# A nanobody against the delta subunit of malonate decarboxylase

A site that mixes acidic and basic side chains with small nonpolar patches poses a problem of placement, since a charge that suits one residue may repel its neighbour. The delta subunit of *Acidocella* malonate decarboxylase presents such a site across its strands and adjoining loops. Nothing here has been assayed: all structures and effects on binding are computed.

Target sequence: MEQFQIRIEPARPAPGGRRLASLGVNASGNLELLVERSLPPGEAVFDIATAATGFRDLWEAVISDLCARLPVGGLHFSINDGGARPDVVGLRLMQGAALMEQPA

Starting nanobody: EVQLVESGGGLVQAGGSLRLSCAASGSLSSDYSEGWYRQAPGKQRVVVASILLTGRTIYSNSVKGRFTISRDNAKNTVYLQMNSLKPEDTAVYYCWLKNDSDNFYWGQGTQVTVSS

A model of the two together, with the target as the first chain:
Amino acid sequence: MEQFQIRIEPARPAPGGRRLASLGVNASGNLELLVERSLPPGEAVFDIATAATGFRDLWEAVISDLCARLPVGGLHFSINDGGARPDVVGLRLMQGAALMEQPA
Amino acid sequence: EVQLVESGGGLVQAGGSLRLSCAASGSLSSDYSEGWYRQAPGKQRVVVASILLTGRTIYSNSVKGRFTISRDNAKNTVYLQMNSLKPEDTAVYYCWLKNDSDNFYWGQGTQVTVSS
């Protein structure tokens, strides 16, 4: 079990009005994600708890790629990872950001 | 409308402590997030501590373990307890609040100066 935080600043403000979204499960090969519109509009924060140790650089790469493509400013991502593969991680994070684009 | 008023800033020696307060008044929503950011001279403002919509507290790495954010709901006041202060903590500290309509408010700021 490893825990760390990745902060992205500046971040383009996330569109939409949805305040909270959750998806996934904390199970082997999957991750549980809670996204909330809780932060000032110019930053995004990812708090990661993962079953797979030693992959911080991979998380940074996946998250940096996401933030280059999607406006996530103002969002906090709480991630409980059961050892998901990078493509699953990327998909779940994109799904969470997309849910937050819904109207309030 | 929400008004935020900071207090508690001042001059303190390195290793010392200060407690900042931010009183909120006006039309507060049933849920909101709030926190503190700081701005040092010539630098960009940075968020140092937050209370999320879920009530979870998070901190920047530079203050984690030294600063504690807390809320007194009866007084609509958020606090920042700052311990083990360092000269690099010198800044104007602003509280902020984000309501359920995604409106973002901030206060006038309070100066914290940490001498070596």

Numbering runs sequentially along each chain, without an antibody scheme. Mutations always belong to the binder, and each step is compared with the parent, the best design so far.

## The CDR loops around target S38

The first change is L53E, and its predicted effect is a far looser hold on the target. In the parent, this CDR2 leucine rests against target R19 and S38 while its backbone hydrogen-bonds to E36 and S38. The variant has no reliable pose. Glutamate could in principle pair with R19, but lost nonpolar surface and the nearby target E36 may outweigh that.

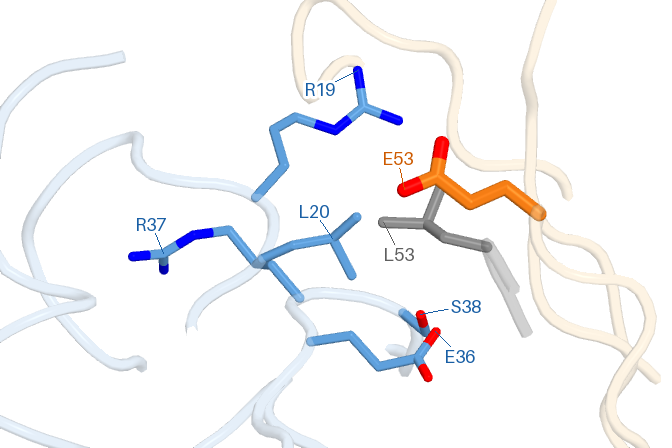
L53E overlaid on the parent's pose near target R19, E36 and S38, with the old side chain gray, the new one orange and target residues blue. Here and below, any dashes link polar atoms that lie close in one sampled model; the text goes by what most predictions agree on, which may be fewer bonds.

Should S50N and D102N be made together, predicted recognition deteriorates sharply. Binder S50 in CDR2 only grazes target L39, and D102 in CDR3 grazes R37. Such marginal contacts do not explain why the variant lacks a dependable pose.

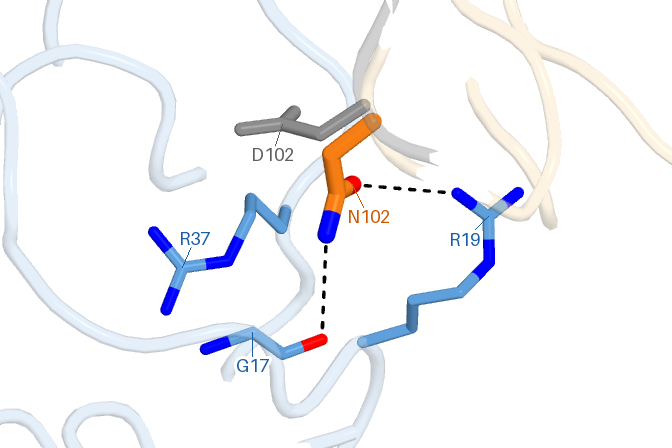
D102N beside target G17, R19 and R37.

With S33E and L52N, the model again predicts much weaker binding. Binder S33, in CDR1, hydrogen-bonds to the backbone of target S38, and L52 lies against E36, S38 and H76. No trustworthy pose remains; either a bulky charge at the former or lost hydrophobic packing at the latter could be responsible.

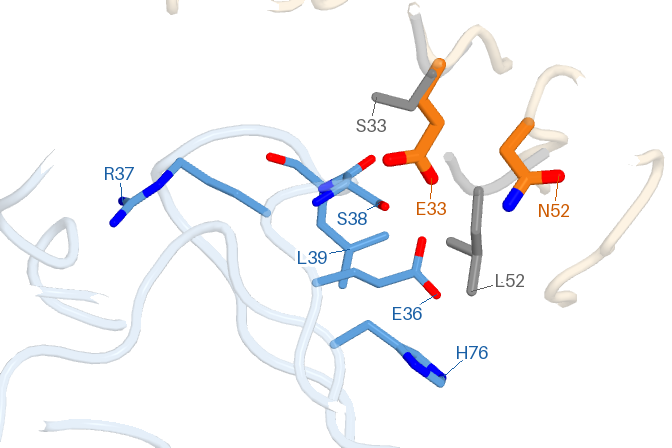
L52N and S33E overlaid on the parent's pose near target E36, S38 and H76.

The S33A and L53I variant is also expected to bind far worse. Alanine removes the hydroxyl that can bond to target S38, and isoleucine branches next to the backbone that engages E36 and S38. The pose becomes uncertain, which suggests an exacting fit, though the two effects cannot be separated.

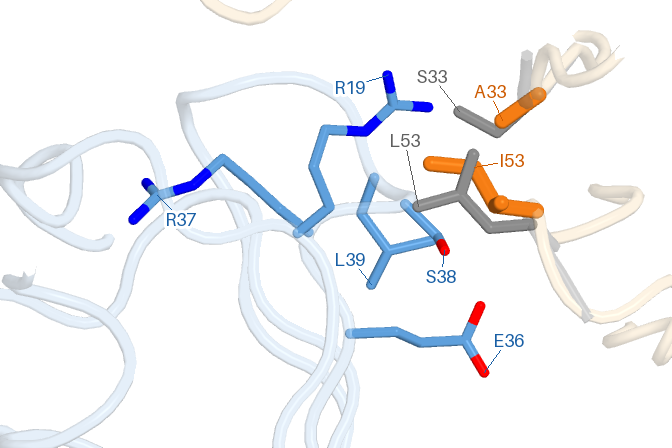
L53I and S33A overlaid on the parent's pose near target R19, E36 and S38.

## CDR3 and its neighbours, from target G17 to P41

Swapping in D102N and F104D makes a stronger predicted binder, which becomes the parent. Binder N102 now hydrogen-bonds to the backbone of target G17 and meets R37, while D104 largely gives up the phenylalanine's packing on P40 and P41. Binder Y37 gains a hydrogen bond to target E43, and W96 reaches S38 and L39, although V47 leaves P40 and E43 and L53 stops packing on S38. Removing the ring may let the framework settle differently, but neither mutation is tested alone.

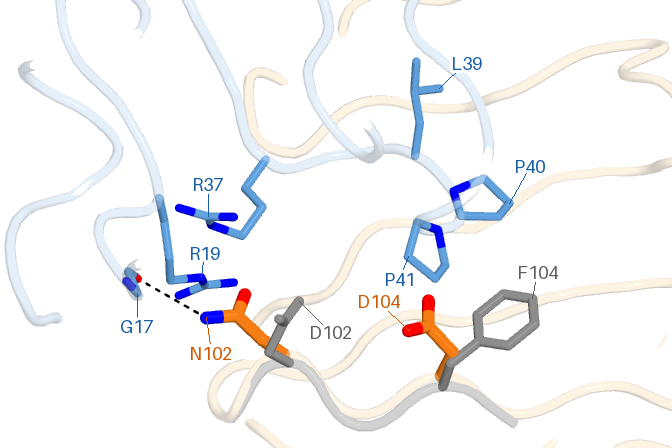
F104D and D102N with target G17, R37, P40 and P41.

The next change, S50P with L52Y, loosens the modelled hold. Binder P50 has no lasting target contact, and Y52 keeps target S38 and H76 but trades E36 for L39. Binder R56 gains a salt bridge to target E36, yet S33 loses its bond to S38. The larger ring or the rigid proline may disturb the local fit.

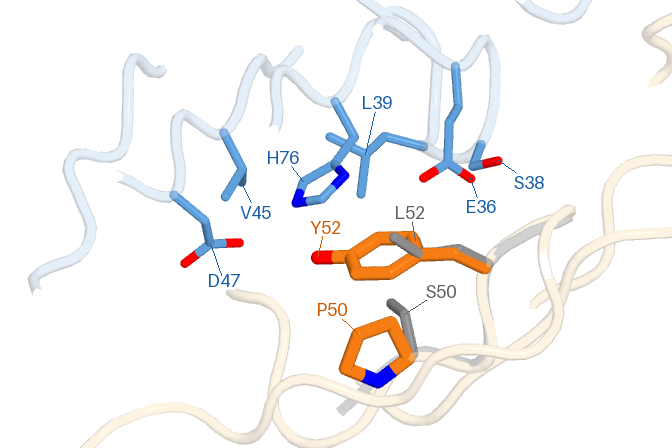
L52Y and S50P near target E36, S38, L39 and H76.

Should N99R be made, recognition is predicted to continue about unaltered, and the parent stays. Either side chain merely brushes target R19. The hydrogen bond to target G17 passes from binder N102 to S101, suggesting that CDR3 has alternative ways to meet this loop.

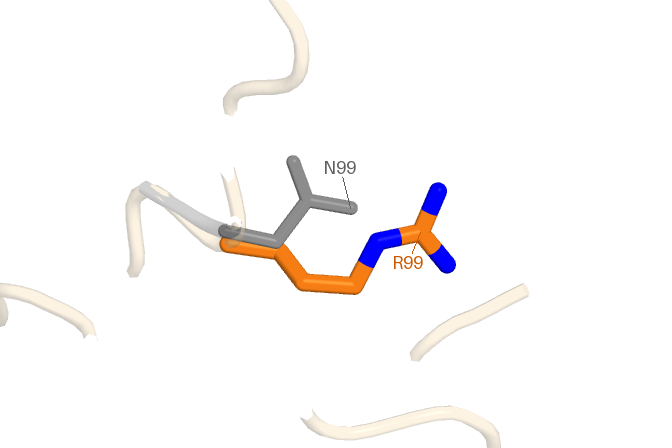
N99R, with no target residue close enough to draw.

For N102W with D104Q, the prediction is much poorer binding. Tryptophan replaces the small amide that meets target G17 and R37, while glutamine removes a charge near P40 and P41. The ring may be too large, but without a credible pose the cause remains open.

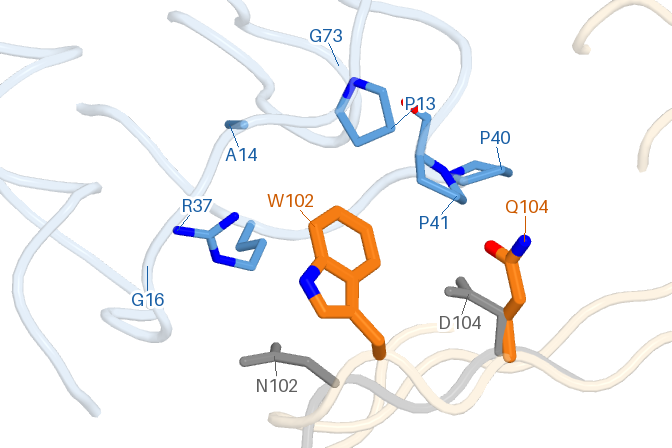
N102W and D104Q overlaid on the parent's pose near target G16, R37, P40 and P41.

The S33D variant binds worse in the model. The nanobody adopts a different pose, in which D33 leaves target S38, forms a salt bridge with R85 and bonds to the backbone of D87, close to that residue's like charge. The original position probably accommodates a small neutral hydroxyl more readily than a carboxylate.

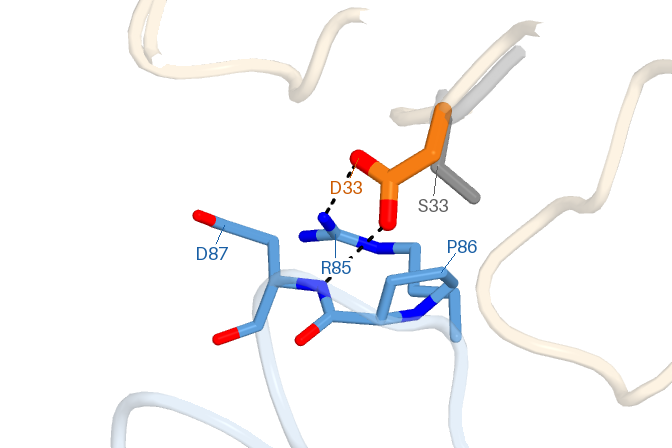
S33D near target R85, P86 and D87, with the old binder overlaid on the new pose.

Introducing S50N and N99D yields a stronger predicted binder and a new parent. Binder N50 packs against target L39, which serine scarcely reached, and Y37 adds packing on E43; D99 makes no persistent contact. The longer asparagine may fill a gap, though the credit is shared. S50N and D102N, unfavourable together in the starting design, now coexist, so their effect appears to depend on the surrounding sequence.

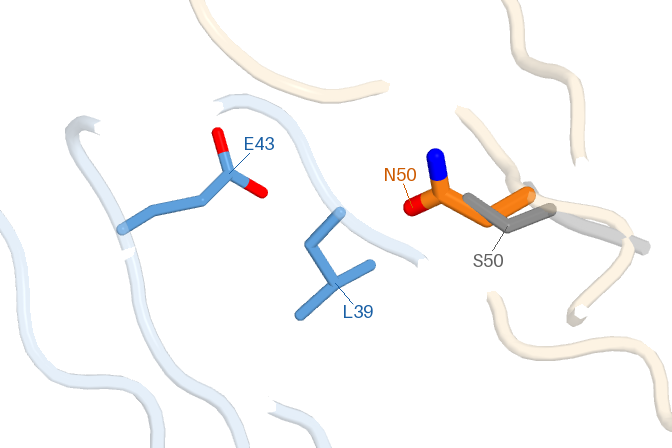
S50N beside target L39 and E43.

## CDR1 and the margins of the site

The change E34T tightens the predicted hold and is carried forward. Neither residue at this CDR1 position touches the target consistently, so contacts do not explain the gain. Threonine, which suits β-strands, may support the binder's own structure.

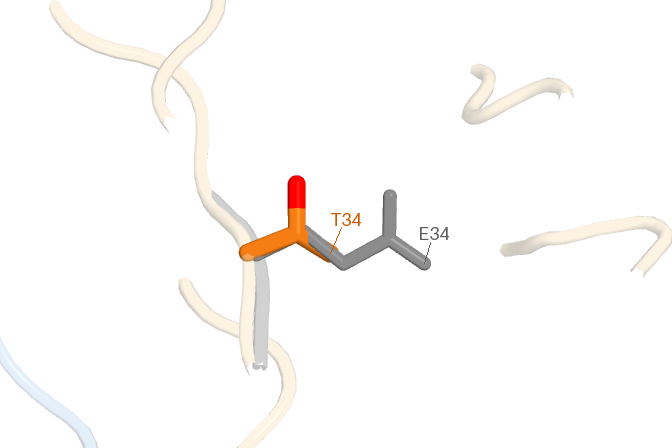
E34T, with no target residue near enough to show.

Should D31Y and T54Y be introduced, modelled recognition deteriorates severely. Binder D31 had a salt bridge and a backbone hydrogen bond with target R19, and T54 bonded to E36 through both backbone and side chain. Neither tyrosine keeps a stable contact. The pose shifts, and binder L52 and L53 lose contacts too, suggesting that at least one of these polar anchors positions the loops.

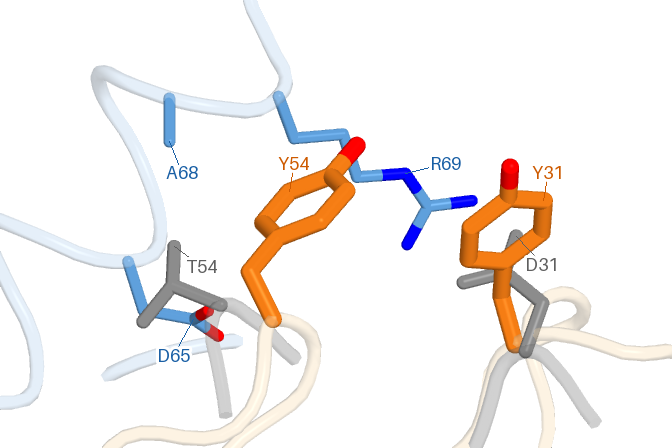
T54Y and D31Y near target D65, A68 and R69, with the old binder overlaid on the new pose.

In the case of N50S with D104Y, computed binding is far worse. Binder S50 withdraws from target L39, while Y104 restores aromatic packing on P40 and P41. Binder Y37, however, loses both P40 and E43. As with the original phenylalanine, a ring at position 104 coincides with the absence of the Y37 hydrogen bond, so the two may compete, although the serine could also contribute.

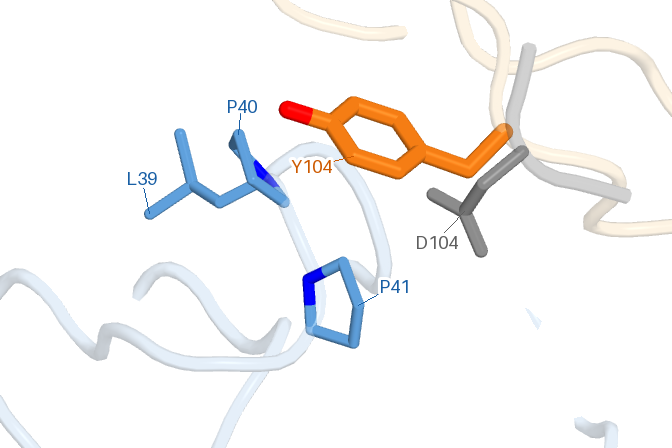
D104Y beside target L39, P40 and P41.

The Y32W and N50I variant is predicted to bind much worse. Binder Y32 hardly reaches target R19, while N50 sits against L39. Isoleucine might seem a natural partner for that leucine, yet no convincing pose emerges. Its branching or the bulk of tryptophan could distort the loops.

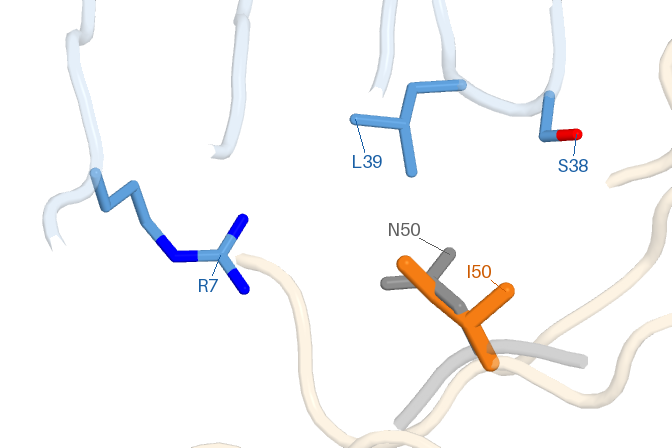
N50I overlaid on the parent's pose near target R7, S38 and L39.

Swapping in D31E leaves a roughly equal predicted binder and is not retained. Glutamate preserves the salt bridge and backbone hydrogen bond to target R19, whose flexible side chain presumably accommodates the extra methylene.

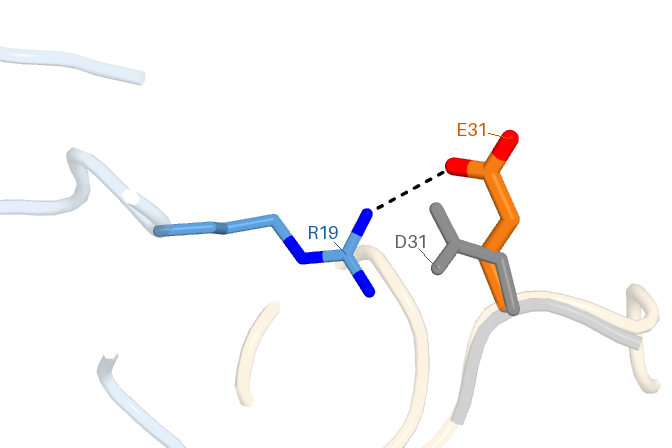
D31E with target R19.

## The loops facing target R19 and R37

The change N102I makes the modelled hold neither tighter nor looser, so the parent stands. Isoleucine gives up the hydrogen bond to target G17 and instead lies against G17, R19 and R37. Packing along the arginines' aliphatic stems may compensate.

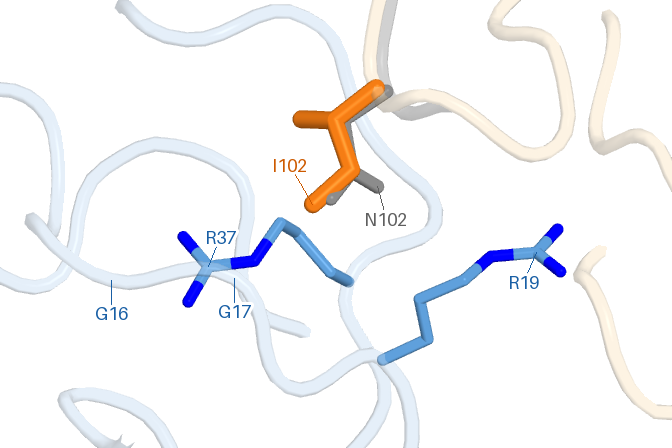
N102I among target G17, R19 and R37.

Should L52E and L53W be made, predicted recognition declines. Binder E52 hydrogen-bonds to target S38 and H76 but approaches the like charge of E36. Binder W53 covers target R19, L20 and S38 and bonds to the R37 backbone, yet the backbone bonds from binder positions 53 and 54 to E36 disappear, as does the S33 bond to S38. The new contacts apparently fail to repay the repulsion and the lost backbone pairing.

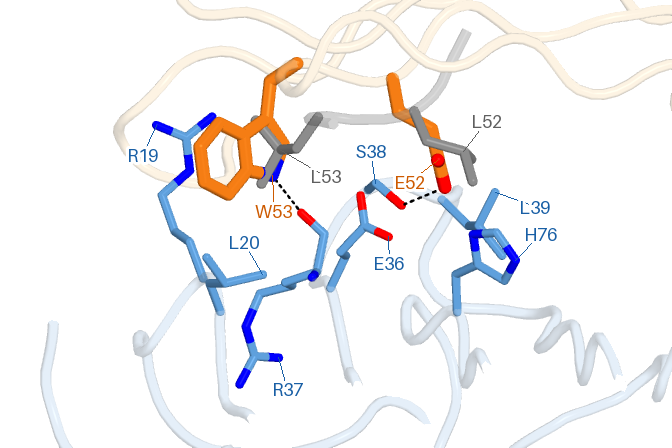
L52E and L53W near target R19, E36, R37, S38 and H76.

With S30D and T57K, the variant is expected to bind about as well, and the parent is kept. Neither position, in CDR1 and CDR2 respectively, holds a target contact before or after, which probably explains why the charges are tolerated.

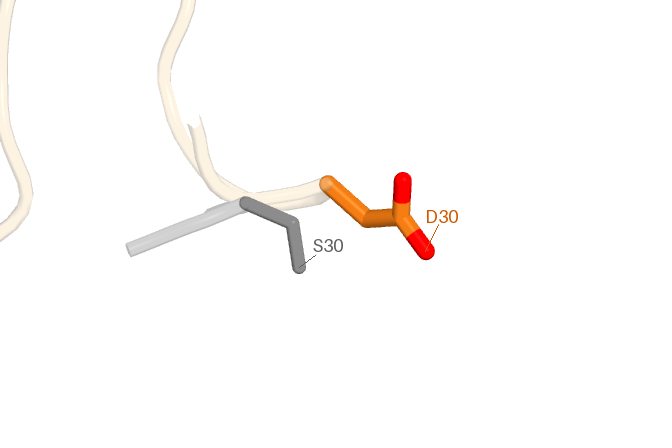
S30D, with no target residue within drawing range.

## The interface as a whole

The best design carries E34T, S50N, N99D, D102N and F104D. It is predicted to bind far better than the starting nanobody, with a confidently modelled interface.

Final nanobody: EVQLVESGGGLVQAGGSLRLSCAASGSLSSDYSTGWYRQAPGKQRVVVANILLTGRTIYSNSVKGRFTISRDNAKNTVYLQMNSLKPEDTAVYYCWLKDDSNNDYWGQGTQVTVSS

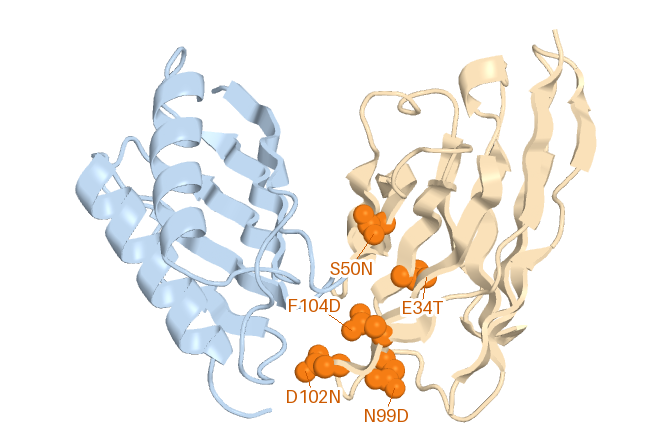
The final complex, with the target pale blue, the binder pale orange and side chains that differ from the start as orange spheres.

The predictions favour a binder that preserves its fit along target E36 to P40. This means a small hydroxyl at binder position 33, leucines at 52 and 53, and threonine at 54, with the CDR2 backbone paired to the target. An acid of either length at binder position 31 meets target R19, and binder R56 pairs with target D47. Binder W96 covers target S38 to P40, while binder Y37 bonds to target E43.

Around this core, the predictions favour threonine at binder position 34 and, with the caveat that they arrived in pairs, asparagine at 50 and aspartates at 99 and 104. Position 102 accepts asparagine or isoleucine, and 30 and 57 tolerate charge. They disfavour acids at 33 and 53 and, on the evidence of paired mutations, an acid at 52 or aromatic rings at 31, 52 to 54 and 104, even where a larger side chain adds contacts of its own.